The target is the UPF0235 protein Desaf_3000 from Desulfovibrionaceae, possibly a single domain of it: MKRSSATSAASALPGCVISIEPGVWRLNIWVQPGANRNEPVGLYQDCCKIKLSAPPVDNKANKALVVYIAGLLGLRKNQVLLENGLTSRRKSLLIHSATEPKWSAVMMD

The starting binder is a nanobody (VHH): QVQLQESGGGLVQPGGSLRLSCAASGSISKKAVRGWYRQPPGKQREWVATINNDFDKAYADSVKGRFAISRDNAKNTVYLQMNDLKPEDTAVYYCNAIDGHGVSWGQGTQVTVSS

Co-folded model of the target and the binder:
Amino acid sequence: MKRSSATSAASALPGCVISIEPGVWRLNIWVQPGANRNEPVGLYQDCCKIKLSAPPVDNKANKALVVYIAGLLGLRKNQVLLENGLTSRRKSLLIHSATEPKWSAVMMD
Amino acid sequence: QVQLQESGGGLVQPGGSLRLSCAASGSISKKAVRGWYRQPPGKQREWVATINNDFDKAYADSVKGRFAISRDNAKNTVYLQMNDLKPEDTAVYYCNAIDGHGVSWGQGTQVTVSS
């Protein structure tokens, strides 16, 4: 009897994460500015939506986002680099890790 | 047409230094994130170093403190300065470029560290 779990691959990567190479992932983020504190709030299209207290439109704000995401994933800040979106709400980050991060940490729970 | 071309590999004694270069064609964005990877004999390709458009850098633990990645955006070229080389650094070294279109890879350059 075959189980009805035909979607076992659905637990692989969330829609905001793309595998680039073994040990390297792209995390797509949509920034919602103006929040009282930084927090993940779930998926928005192909992005993990992240509330931020300041808009990430300059280098300092982008570095704060990188530090925040690294902290959520339990990584050092130099394992997370901004790929794209220097002045945009839509950001792409490259995540470097020998083991796959627990992506739930950048989701709402 | 080759989009990324590595050069600077060769044979070097332990403790020696090499500087690898990776020139990108004009089709490779000057804003791309650039990286170095290596494939040791009989092993899978492994990450070595990455540099973004803001010159932030990341290194694998095995090379931190010995290798330095840099980029020259005017030449669309990235470099890997490899110091204090060890036999375990022997590998084919590949560069890549990551942007919104995808990942481009170079052809590789051999580095052999042997007495």

The site lies mainly on the target's strands. In the starting design, the binder's CDR2 meets target L81, L82 and H96, its CDR1 meets E83 and L94, and its CDR3 meets I20 and R26. The framework reaches target E21, V24, R76 and H96. Both chains are numbered sequentially, without an antibody numbering scheme.

Every structure here is generated by a model, and every effect on binding is predicted from those structures rather than measured. Each round is compared with the parent sequence, the best design up to that point.

What does D56L do in CDR2?

Prediction: The swap is predicted to be strongly beneficial. Binder D56 only grazes target L81, whereas L56 packs against target L82. Replacing a charged carboxylate with a hydrocarbon side chain probably suits this leucine-rich surface. Other contacts shift too: binder D54 gains target L86, and binder Y37 moves from target V24 to H96. Binder R45 loses its salt bridge to target E21, and binder T50 its hydrogen bond to target H96. D56L joins the parent sequence.

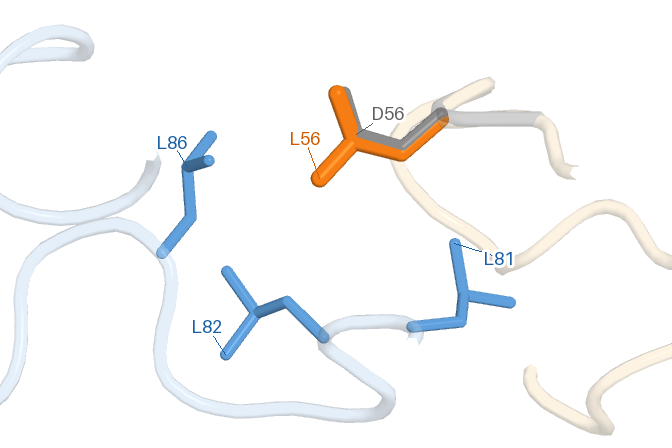
D56L near target L81, L82 and L86, with the old binder laid onto the new pose; the old side chain is gray, the new one orange and target residues blue. The close-ups each come from a single predicted structure, whose polar contacts are dashed; the text goes by what most predictions agree on, which may be fewer bonds.

How does V103A fare in CDR3?

Prediction: It is predicted to be neutral. Binder V103 rests against target I20, and the smaller alanine rests against neighboring E21 instead. Valine's extra bulk seems to contribute little here, and the swap is not kept.

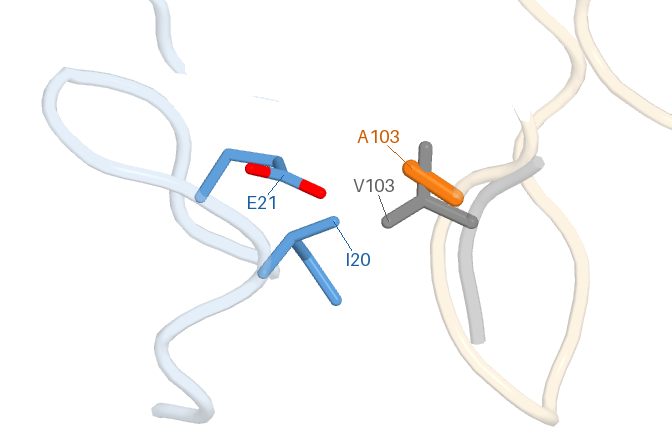
V103A beside target I20 and E21.

What follows from A58I+G102S?

Prediction: The pair is predicted to be beneficial. In CDR2, A58 contacts only target L81, while I58 extends across target N78, Q79, V80 and L81, where a helix gives way to a strand. CDR3 position 102 has no lasting target contact as glycine or serine. The broader packing of isoleucine is therefore the likelier cause, although neither swap is tested alone.

Binder T50 also regains its hydrogen bond to target H96 as binder Y37 leaves that residue, and the backbone hydrogen bond to target R26 passes from binder D99 to G100. Both swaps enter the parent sequence.

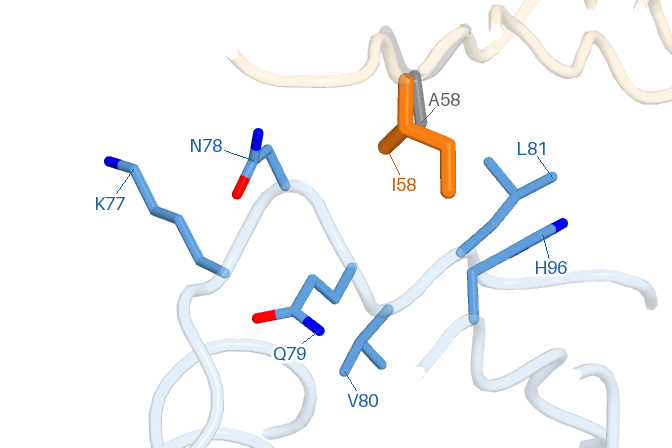
A58I with target K77, N78, Q79, V80, L81 and H96.

What is the effect of D99L+H101R in CDR3?

Prediction: This combination is predicted to be neutral. Binder position 99 holds no consistent contact with the target before or after. R101 reaches far enough to pack against target I18, which H101 only brushes, but the added contact brings no evident gain. The parent sequence stands.

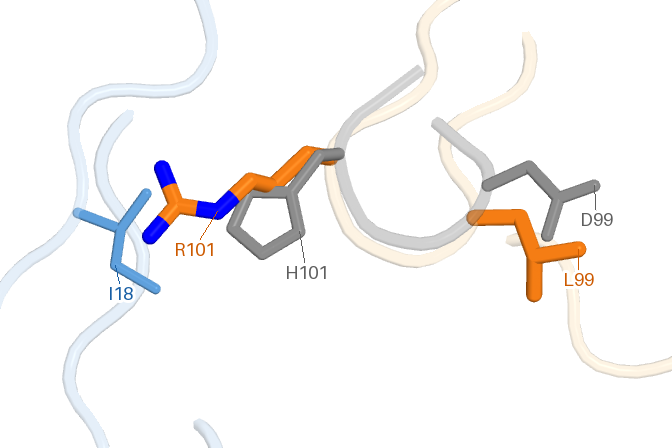
H101R and D99L, shown with target I18.

How does the CDR2 pair I58L+Y59V compare?

Prediction: It is predicted to be strongly deleterious, and is set aside. Binder L58 still lies against target N78 through L81, and V59 keeps the backbone hydrogen bond that Y59 makes to target N78. These contacts do not explain the drop. Leucine branches farther from the backbone than isoleucine and may fit less well, or the tyrosine ring may help support the binder's own structure.

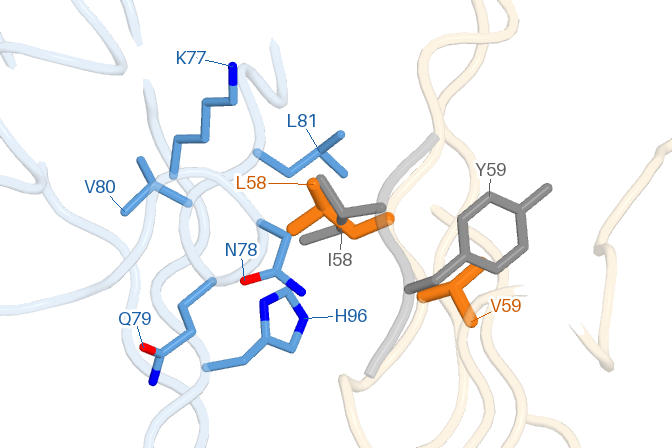
I58L and Y59V near target K77 through L81 and H96.

What happens with N52Y+Y59N?

Prediction: These CDR2 swaps are predicted to be strongly deleterious. In the parent sequence, binder N52 hydrogen-bonds to the backbone of target L82, and the backbone of binder Y59 bonds to target N78. The variant cannot be placed reliably on the target, so its contacts are unknown. A bulky tyrosine may be unable to replace the compact amide at 52, but the loss of the ring at 59 could matter too. Neither swap is retained.

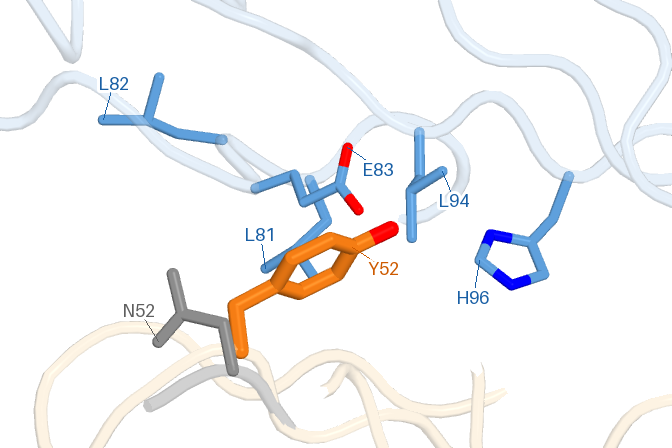
N52Y laid onto the earlier design's pose, with target L81, L82, E83, L94 and H96.

And what of N52R+I58F?

Prediction: A strongly deleterious effect is predicted, and the parent sequence stays. The modelled binding position is again uncertain. Both CDR2 swaps enlarge residues that already meet the target: N52 at the backbone of target L82, and I58 along target N78 through L81. A long, charged arginine or a rigid phenylalanine ring could crowd this stretch, though their effects cannot be separated.

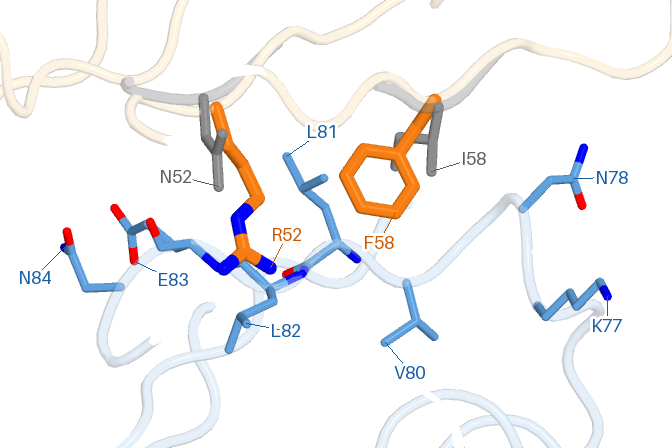
I58F and N52R laid onto the earlier design's pose, with target K77, N78 and V80 through N84.

What comes of I58W+Y59F?

Prediction: The pair is predicted to be strongly deleterious and is not adopted. Binder W58 contacts target L81 and L82, giving up the packing that I58 has with target N78, Q79 and V80. Binder F59 only skims target N78, without the earlier backbone hydrogen bond. Binder T50 also loses its hydrogen bond to target H96, and binder L56 comes off target L82. The large indole ring plausibly displaces CDR2, although a role for tyrosine's missing hydroxyl is not excluded.

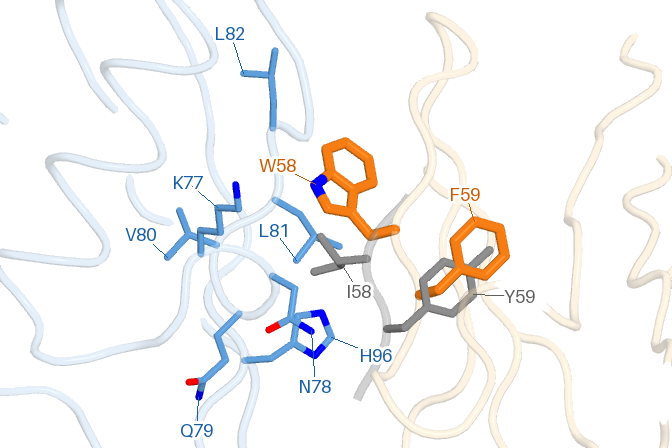
I58W and Y59F with target K77 through L82 and H96.

What does H101R do by itself?

Prediction: Alone, it is predicted to be neutral. As in round 4, arginine turns a glancing contact with target I18 into packing. The cost of ordering such a flexible side chain may offset what it gains. The parent sequence keeps H101.

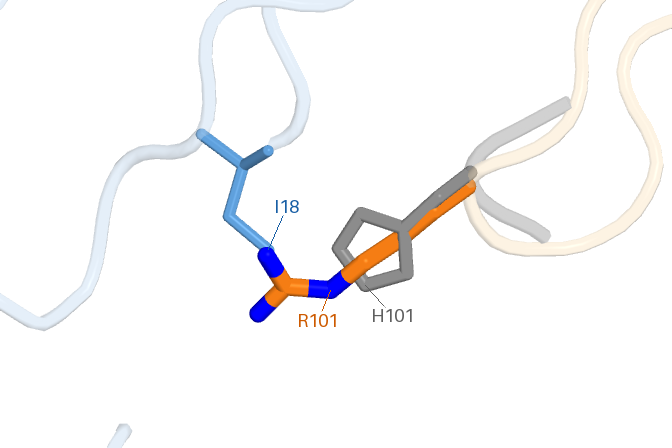
H101R next to target I18.

And D99L by itself?

Prediction: This swap is also predicted to be neutral, so D99 remains. Neither aspartate nor leucine stays in contact with the target from this CDR3 position. The same chemical change matters at binder position 56, probably because there the leucine has a hydrophobic partner within reach.

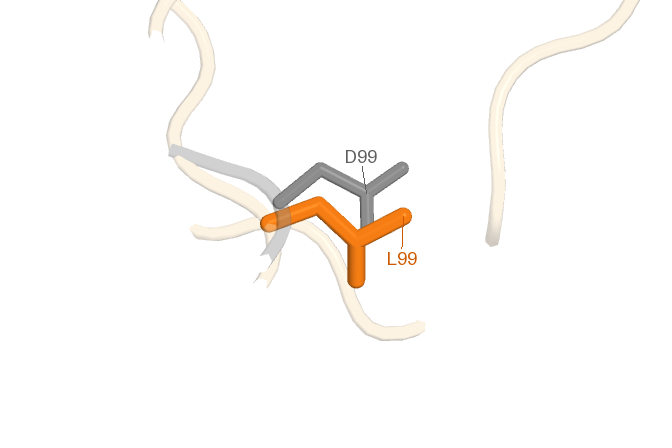
D99L, with no target residue close enough to be drawn.

How does D54E+V103L turn out?

Prediction: The combination is predicted to be deleterious and is dropped. In CDR2, E54 packs against target L86 just as D54 does. In CDR3, L103 has only the faint contact with target I20 and E21 that V103 now has. The salt bridge between binder R45 and target E21 even returns. The contacts offer no clear reason for the decline, and either longer side chain could be responsible.

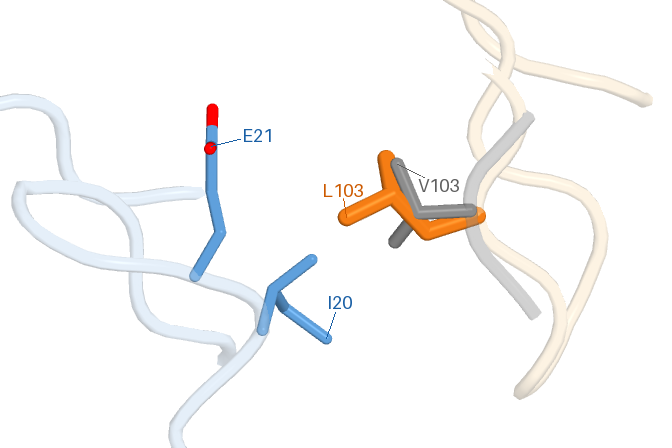
V103L beside target I20 and E21.

What does L56A+I58F do to CDR2?

Prediction: It is predicted to be strongly deleterious, with no dependable model of the bound arrangement. Alanine removes most of the side chain that packs against target L82, while phenylalanine puts a flat ring where isoleucine lies along target N78 through L81. Lost packing, crowding or both could account for the result. The parent sequence keeps L56 and I58.

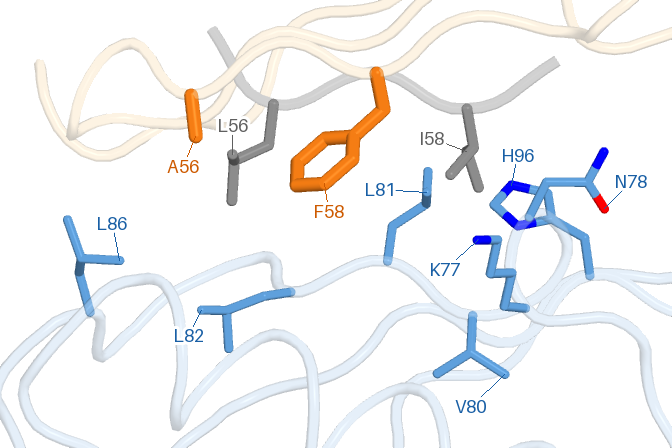
I58F and L56A with target K77, N78, V80, L81, L82, L86 and H96.

What about K31I+H101R?

Prediction: Together they are predicted to be neutral, and neither is carried forward. In CDR1, K31 just reaches target N84, and I31 has no persistent target contact. Binder R101 again packs against target I18. Since H101R is neutral alone, the lysine's charge and marginal contact appear dispensable.

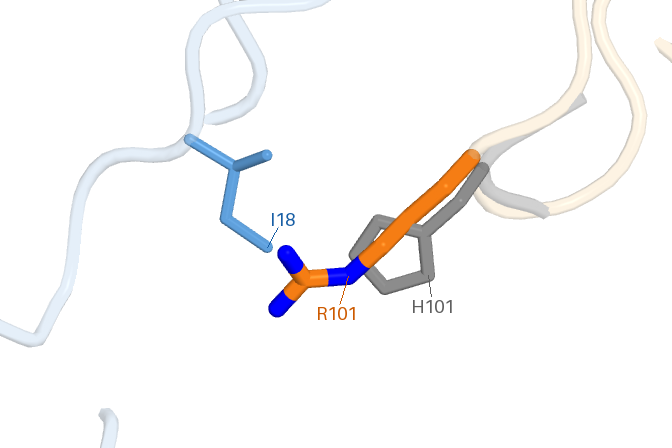
H101R with target I18.

How does I58L+I98F perform?

Prediction: This variant is predicted to be strongly deleterious and is discarded. In the parent sequence, I58 in CDR2 covers target N78 through L81, and I98 in CDR3 packs against target I20. The variant's placement is too uncertain to assign new contacts. I58L also appears in round 5, which casts suspicion on leucine at 58, but the ring at 98 may fit poorly as well.

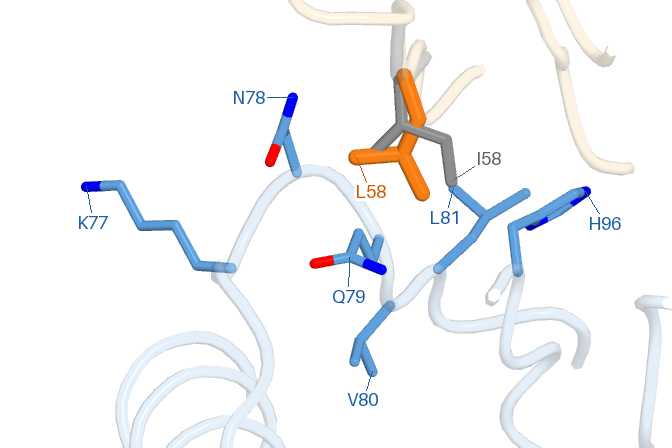
I58L laid onto the earlier design's pose, with target K77 through L81 and H96.

What results from G100R+H101R in CDR3?

Prediction: The two swaps are predicted to be neutral, leaving the parent sequence unchanged. Binder R100 keeps the hydrogen bond that G100 makes to target R26, and R101 packs against target I18. The bond uses the binder's backbone, which probably explains why such different side chains are tolerated at 100.

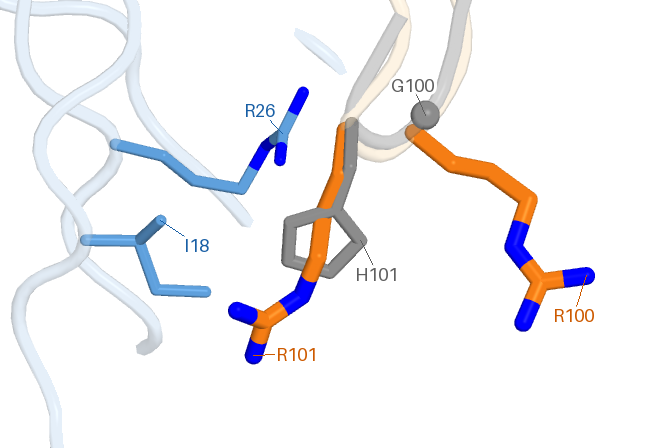
G100R and H101R near target I18 and R26.

What does A32S do in CDR1?

Prediction: The swap is predicted to be neutral and is not kept. Neither alanine nor serine maintains contact with the target, so the added hydroxyl seems to have no partner across the interface.

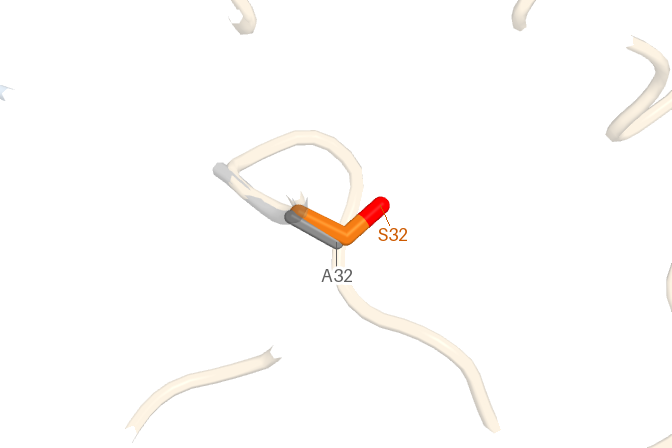
A32S, with no target residue near enough to be shown.

The best design overall carries D56L+A58I+G102S. It is predicted to be a large improvement on the start, and its interface is modelled with confidence.

Its sequence is: QVQLQESGGGLVQPGGSLRLSCAASGSISKKAVRGWYRQPPGKQREWVATINNDFLKIYADSVKGRFAISRDNAKNTVYLQMNDLKPEDTAVYYCNAIDGHSVSWGQGTQVTVSS

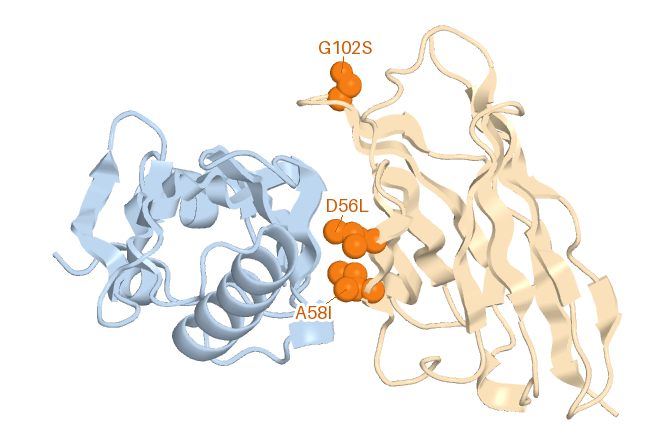
The whole final complex, with the target pale blue, the binder pale orange and side chains that differ from the start as orange spheres.

What does this target want from a binder?

The predictions favor a CDR2 that fits closely along target N78 through L82. The clearest preference is for leucine over aspartate at binder position 56, against target L82. Isoleucine is favored at 58, where every variant carrying leucine, phenylalanine or tryptophan fares much worse, though always alongside another swap. With the same caveat, the predictions favor keeping the small amide of binder N52 at the backbone of target L82, and tyrosine at binder 59 beside target N78.

Around this core, binder V33 packs against target E83 and L94, binder D54 against target L86, and binder I98 against target I20. Binder W47 and T50 hydrogen-bond to target H96, binder N96 and W105 to target E21, and the binder backbone at 100 to target R26. Binder D61 forms a salt bridge with target R76. Most of these supporting positions are never varied, so their preferences remain open.

The swaps tried at binder positions 31, 32, 99, 100 and 101 make little predicted difference. The changes to avoid are bulky residues at 52 or 58 and trimming L56, along with the pairs D54E+V103L and I58L+I98F. Overall, the predictions favor medium-sized hydrophobic side chains at the target's L81 and L82, with the neighboring hydrogen bonds preserved.